User: The target is 6-carboxy-5,6,7,8-tetrahydropterin synthase from an Acidobacteriota bacterium.

Target sequence: MRFTICSSFLATHRIRIDVDGTLEPMHAHNWRIGAFLTVPENNMGAVSEAEAFLSEWVSRYDGNCLNDVAPFDAINPTAEEVARALADEITDSVPKATVECIEVGEAAGFSAIYWPEAK

Starting minibinder: MKLIPLKPYKFIVKSGKFTVTQETNVLKDPETGKYYFRDPETGRLYEIESEDLEKAKNDTIHIENPKLVN

In silico complex, binder last:
Amino acid sequence: MRFTICSSFLATHRIRIDVDGTLEPMHAHNWRIGAFLTVPENNMGAVSEAEAFLSEWVSRYDGNCLNDVAPFDAINPTAEEVARALADEITDSVPKATVECIEVGEAAGFSAIYWPEAK
Amino acid sequence: MKLIPLKPYKFIVKSGKFTVTQETNVLKDPETGKYYFRDPETGRLYEIESEDLEKAKNDTIHIENPKLVN
């Protein structure tokens, strides 16, 4: 059974530029999250677990700077890395759910999608 | 290198396990005639293959594993 959970939060971040390591200025975004998941048929308990996990995960960052909260205190908090991190945490914390992909949008017209099973 | 910005395109870029969608300008090097785009998040510059630009529809360009420029 496929389902999608959508959420959002307000957070700032600073990105380290790959080519010279310079930190960009801090920027605020309304982060949009789309988790595209699969659970066993008719397992509404697994759906509820995934929803509760995402709500708690979002609460870690909402109103904060991503660079100050693990794992983004060590990982450059790009849209790509936020998507990968969420996919990994859902996989570890909601074992009955399979992540098809995670979409993270940080600005109008900018999003990243992470596909855990892509070739 | 002096790059001339052309009109913006919607870029859909696949690289490894990621698909990144962003709107940015196609950049042209008038000396070589080559085309580029810059990832606004990382500052990385990538070359656009002429085939990918020629296939664009509705100002949307699809690129797979773009070549990073140093």

All structures and binding effects here are predictions from modelled interfaces, not measurements.

What does F18N/R44Q do to the binder?

Model: It scores far below the starting design, with no reliable binding pose. F18, on the binder's second strand, normally rests against target E80, R84 and Y114, while R44, on the fourth, forms a salt bridge with target D18. Asparagine lacks the ring and glutamine the charge, so either could be responsible. The start remains the working design.

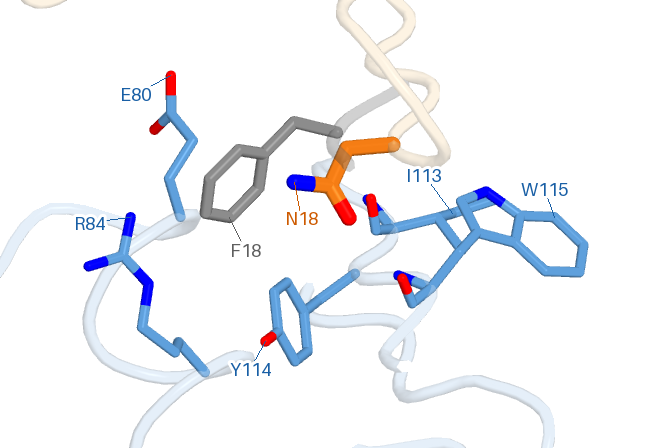
F18N laid onto the starting pose near target E80, R84 and Y114, with the old side chain gray, the new one orange and target residues blue. Only one of the repeated predictions is pictured each time, with dashes for its possible hydrogen bonds; the text goes by what most predictions agree on, which may be fewer bonds.

User: What about F18V/T21G?

Model: This pair is predicted to be severely damaging, and no dependable pose emerges. Valine is hydrophobic but much smaller than F18. T21, on the same strand, makes a backbone hydrogen bond with target S111, and flexible glycine may loosen that pairing.

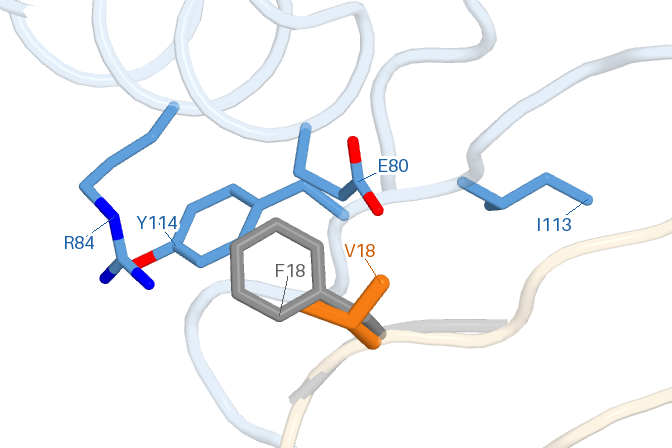
F18V beside target E80, R84 and Y114.

User: Next is K17L/T19I/Q22S.

Model: It is computed to be highly unfavorable, leaving the placement uncertain. In the working design, loop residue K17 lies against target Y114, P116 and A118 and hydrogen bonds to the W115 and P116 backbones. T19 pairs with the target I113 backbone and hydrogen bonds to W115, and Q22 leans on target F110. Leucine and isoleucine have no polar side-chain groups, and serine has little reach, but their effects cannot be separated.

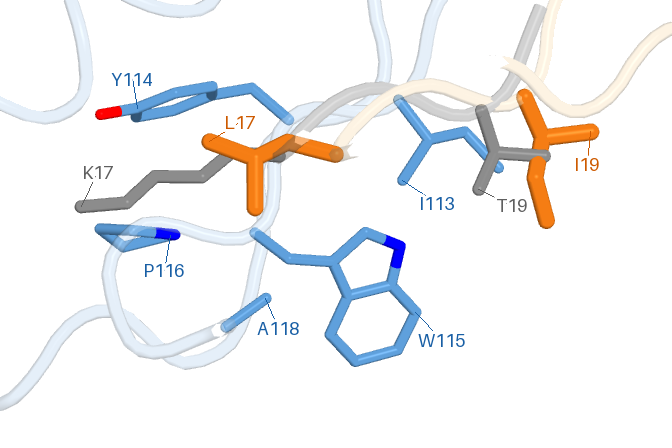
K17L and T19I along target I113 to P116 and A118.

User: How does Q22H/E41K fare?

Model: It is predicted to be tolerated, scoring level with the working design, which stays. H22 keeps the contact with target F110. Loop residue E41 touches target T78 and F110 and hydrogen bonds to the A79 backbone, but sits near the like charges of E80 and E106. K41 gives up the T78 and A79 contacts, reaches target I15 and forms a salt bridge with E106. Gains and losses may cancel.

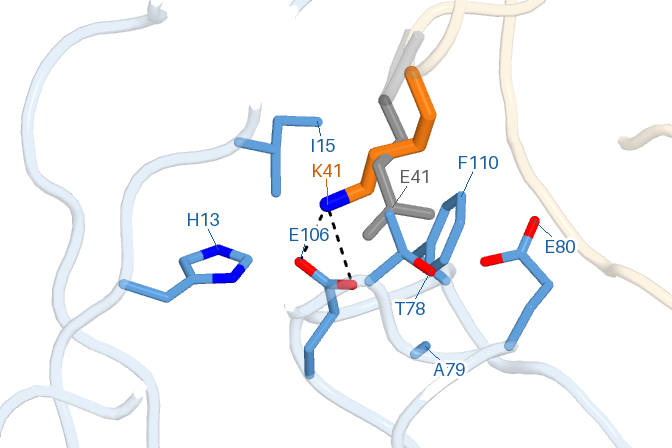
E41K among target I15, T78, E80, E106 and F110.

User: And K17S/F18L?

Model: The variant scores far below the working design and has no trustworthy pose. Serine is much shorter than K17, and leucine lacks the flat face of F18. Both original residues touch target Y114, so the pair plausibly weakens that patch from two sides.

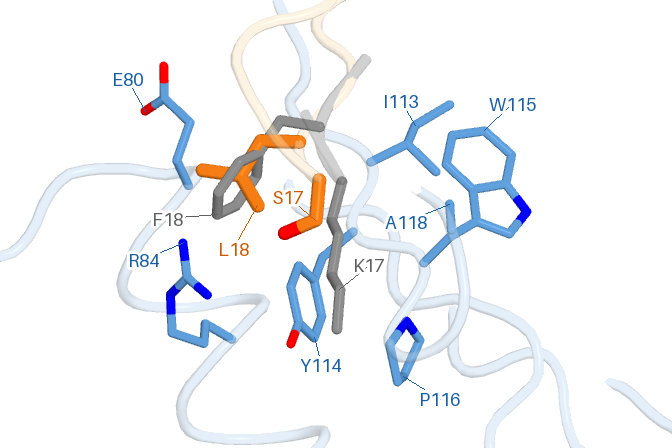
F18L and K17S around target E80, R84, Y114 and P116.

User: What happens in the round with T21G/E41D?

Model: The result is computed to be unfavorable. G21 retains the backbone bond to target S111. The shorter D41 still touches target F110 and remains near acidic E80 and E106, but loses T78 and A79. Binder P40 gains contact with F110. The cost could come from the lost contacts, a floppier strand, or both.

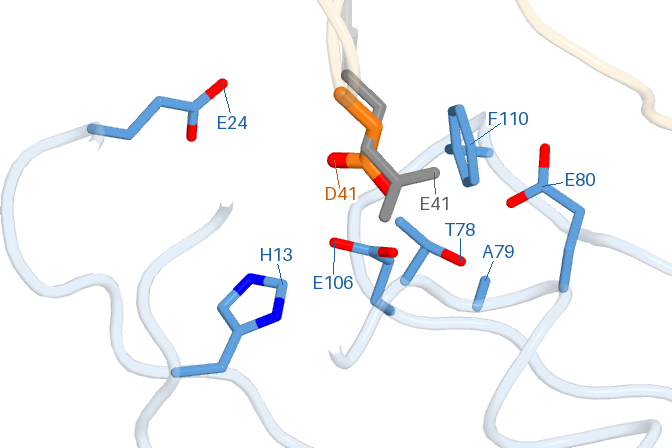
E41D near target T78, A79, E80, E106 and F110.

User: What does V20T/E23D give?

Model: It scores about the same as the working design and is not carried forward. V20, on the second strand, sits against target E80, F110 and A112. Threonine has a similar branched shape and keeps E80 and A112, though not F110. D23, like E23, only grazes target G109.

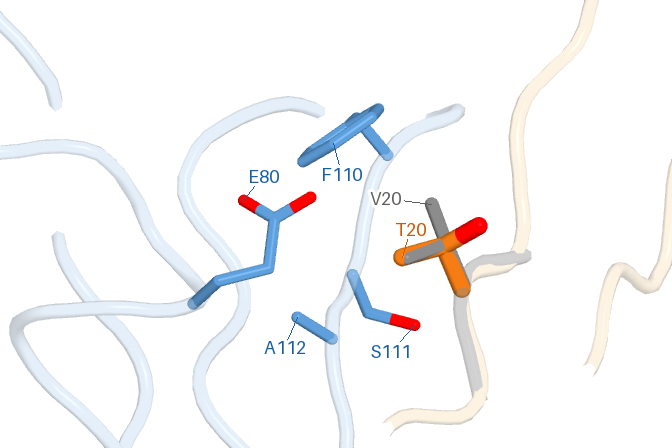
V20T facing target E80, F110 and A112.

User: How about F18Y/V20S?

Model: This one scores below the working design. Y18 preserves the contacts with target E80, R84 and Y114 and adds a hydrogen bond to R84. S20, however, only brushes E80, S111 and A112. The lost packing at binder position 20 is the likelier cause, though tyrosine is not tested alone.

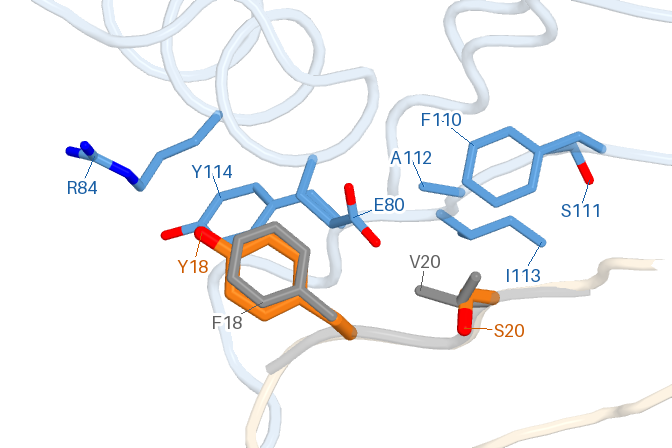
F18Y and V20S near target E80, R84, F110, A112 and Y114.

User: What is the outcome for V20P/R44K?

Model: The pair is predicted to be very damaging, with no convincing pose. Proline restricts the backbone and probably distorts the binder strand where V20 meets target E80, F110 and A112. Lysine keeps the charge of R44, but whether it could still pair with target D18 is unknown.

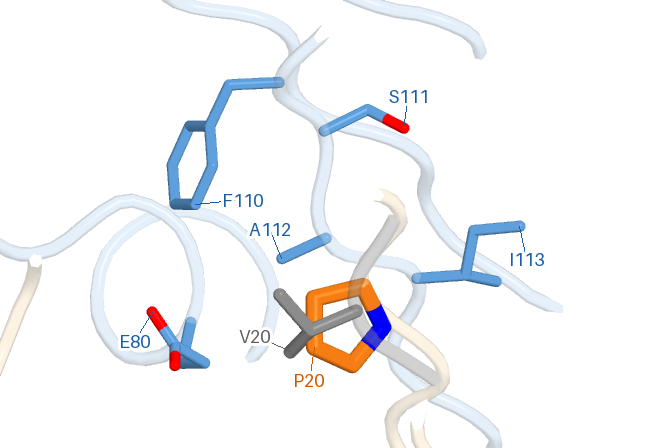
V20P laid onto the working design's pose near target E80, F110 and A112.

User: Next comes T19D/E41V/T42L.

Model: Together they are computed to be unfavorable. D19 keeps its hydrogen bonds to target I113 and W115. V41 escapes the charge repulsion and touches target I15 and F110, but loses T78 and A79. L42 settles against target D18, which T42 only skims, while binder R44 stops packing there. No single cause stands out.

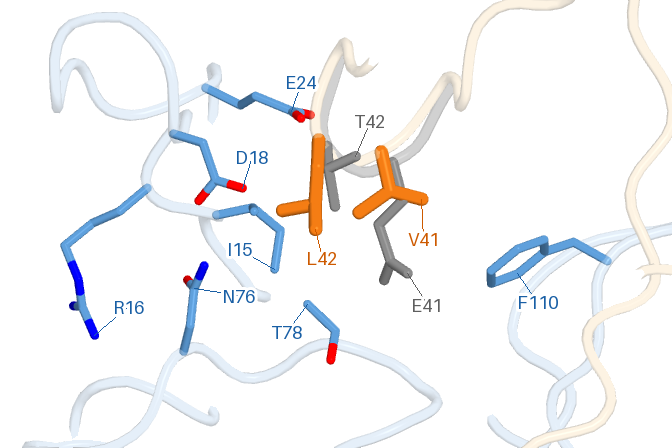
E41V and T42L near target I15, D18, T78 and F110.

User: And K17R/E41L?

Model: It scores below the working design. R17 keeps the lysine's contacts and adds packing against target W115. L41 touches target I15 and T78 but loses F110 and the A79 hydrogen bond, while binder T42 gains a backbone bond with target V19. As in the previous round, a variant with a hydrophobic residue 41 falls short despite removing a like charge.

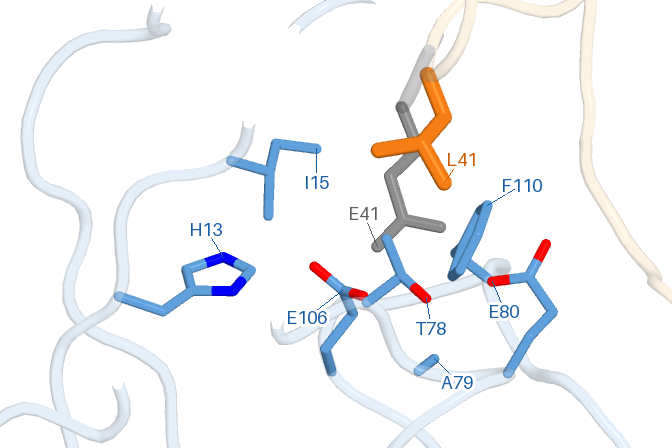
E41L among target I15, T78, A79 and F110.

User: What does F18W/T19I do?

Model: The combination is predicted to be strongly damaging, and its binding pose is unresolved. Tryptophan may be too bulky for the place F18 occupies against target E80, R84 and Y114. Isoleucine lacks the hydroxyl of T19, which could cost the hydrogen bond to target W115.

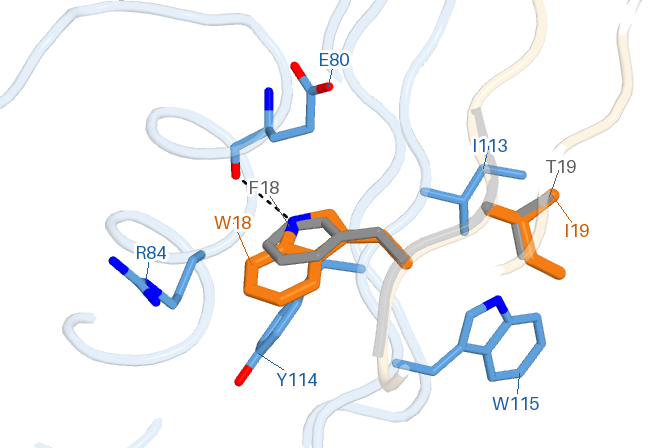
F18W and T19I beside target E80, R84, Y114 and W115.

User: How does V20M/Q22W/E41L compare?

Model: It scores far below the working design, without a credible pose. All three original residues touch target F110, and longer or bulkier replacements may crowd it. E41L allows a pose when paired with K17R, which casts more suspicion on binder positions 20 and 22.

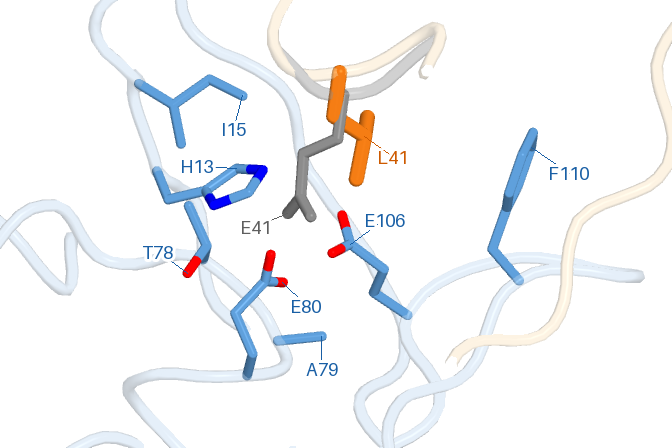
E41L near target I15, T78, E80 and F110.

User: What about G16I/K17V?

Model: This is computed to be very unfavorable, with no settled placement. G16 makes only glancing contact with target A118, but its flexibility may help the binder loop turn. Two branched residues could strain that loop, and valine cannot match the reach of K17 across target Y114, P116 and A118.

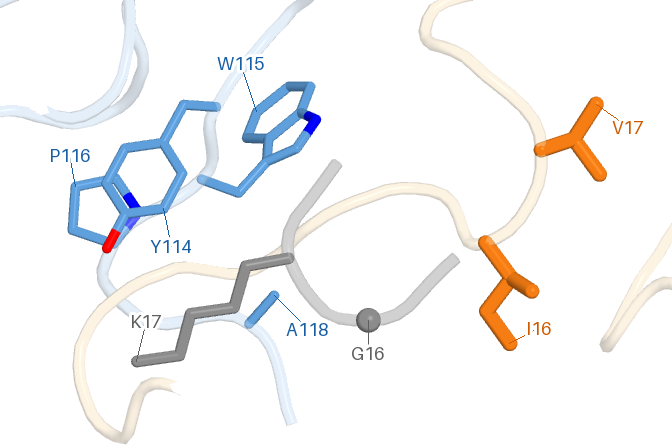
K17V and G16I laid onto the working design's pose near target Y114, P116 and A118.

User: What happens with T21I/E23I?

Model: The pair scores above the working design and replaces it. The contacts do not explain why: I21 keeps the backbone bond to target S111, and I23 still only grazes target G109. Isoleucine favors extended strands, so it may steady the binder edge that pairs with the target, but neither substitution can take the credit alone.

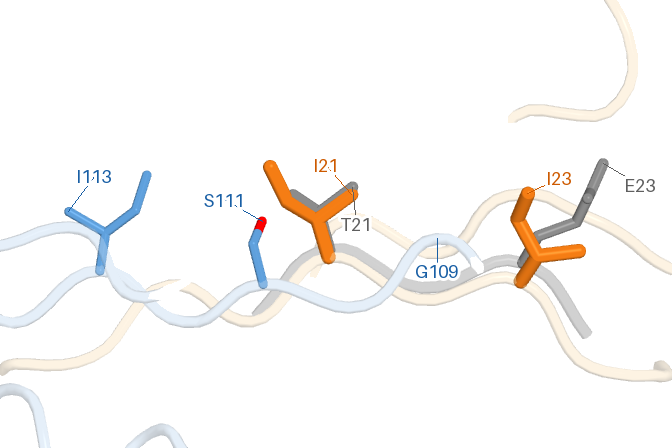
T21I and E23I alongside target G109, S111 and I113.

User: On that background, what does K14R/P40L/E41D do?

Model: It is predicted to be advantageous and becomes the working design. Loop residue L40 rests on target F110, where P40 has no lasting contact. D41 keeps target T78, F110 and the A79 hydrogen bond, and is no longer close to E80, though still near E106. R14, on the first strand, makes no consistent contact in this round. The new hydrophobic packing is a plausible contributor, especially as E41D also appears in an unfavorable pair.

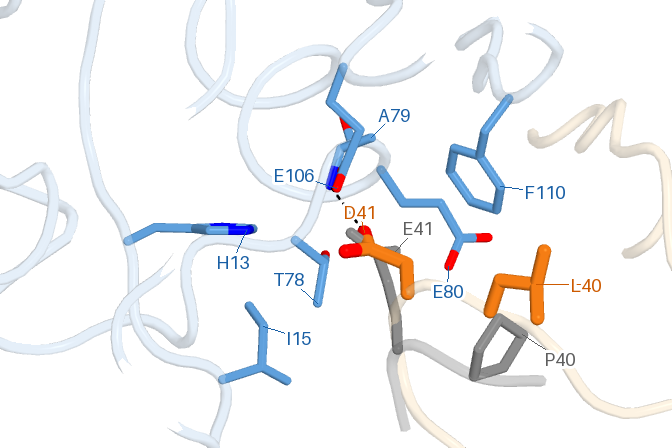
E41D and P40L near target T78, A79, E106 and F110.

User: And adding P8E/D39K?

Model: That is computed to be favorable, so both are carried forward. On the binder's third strand, D39 faces the like charge of target E80, whereas K39 forms a salt bridge with it. Binder D41 loses target T78 and A79 and is near E80 again, yet the variant still comes out ahead. Position 8 has no stable target contact before or after, so the charge reversal is the likelier source.

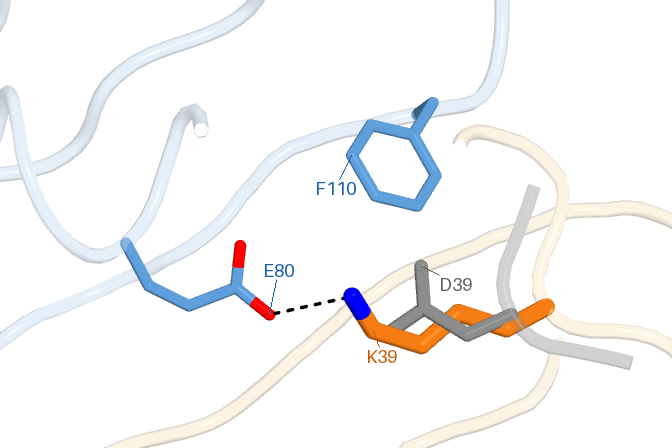
D39K beside target E80 and F110.

User: What does K17A/T42V do?

Model: It scores below the working design and is set aside. A17 retains target Y114 and the backbone bond with W115, but loses P116 and A118. V42 packs against target I15 and I17, which T42 only brushes. That gain apparently fails to make up for the shortened side chain at binder position 17.

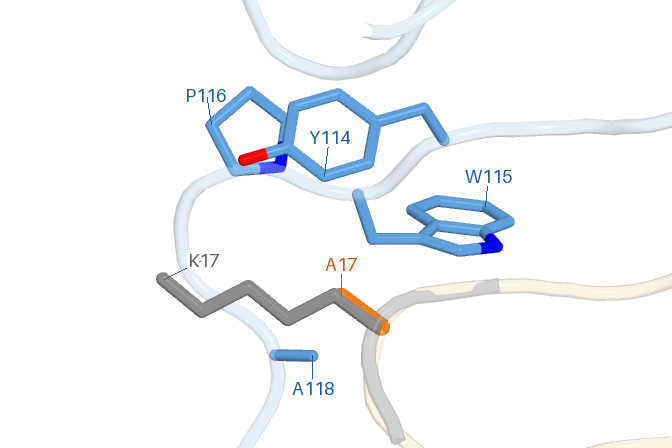
K17A near target Y114, W115, P116 and A118.

User: Which design is best overall, and what does this target want?

Model: The best carries P8E/K14R/T21I/E23I/D39K/P40L/E41D and scores far above the start, with a confidently predicted interface. Its model also shows R14 hydrogen bonding to the target K119 backbone and I23 pairing with the target G109 backbone.

Its sequence is: MKLIPLKEYKFIVRSGKFTVIQITNVLKDPETGKYYFRKLDTGRLYEIESEDLEKAKNDTIHIENPKLVN

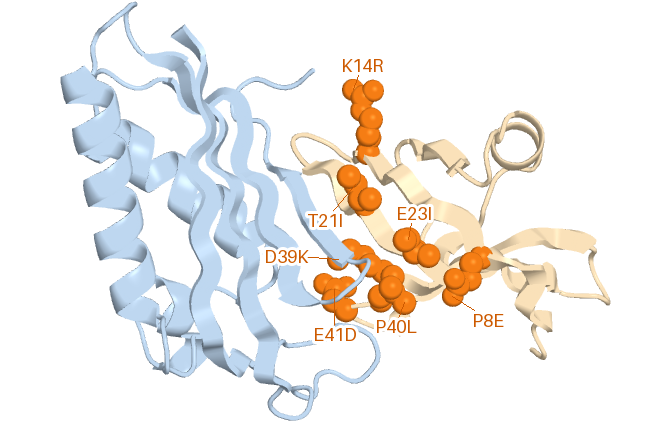
The final complex, with the target pale blue, the binder pale orange and side chains that differ from the start as orange spheres.

The predictions favor a binder whose residues 17 to 23 pair backbone to backbone with target G109 to W115. Along that stretch they favor lysine at 17 for reach and hydrogen bonding, phenylalanine at 18 against target E80, R84 and Y114, and threonine at 19 beside target W115. Position 20 suits a small branched residue, valine or threonine, and 22 accepts glutamine or histidine against target F110. Strand-forming isoleucines suit 21 and 23.

Beyond the strand, they favor a positive charge at binder 39 opposite target E80, leucine at 40 on target F110, and the retained R44 salt bridge to target D18. Position 41 depends on context, with charged residues faring better than hydrophobic ones.

They disfavor shortening K17, shrinking or greatly enlarging F18, isoleucine at 19, glycine or proline within the pairing strand, and extra bulk at 20 and 22. Every substitution comes with others, so these preferences for single positions remain inferences.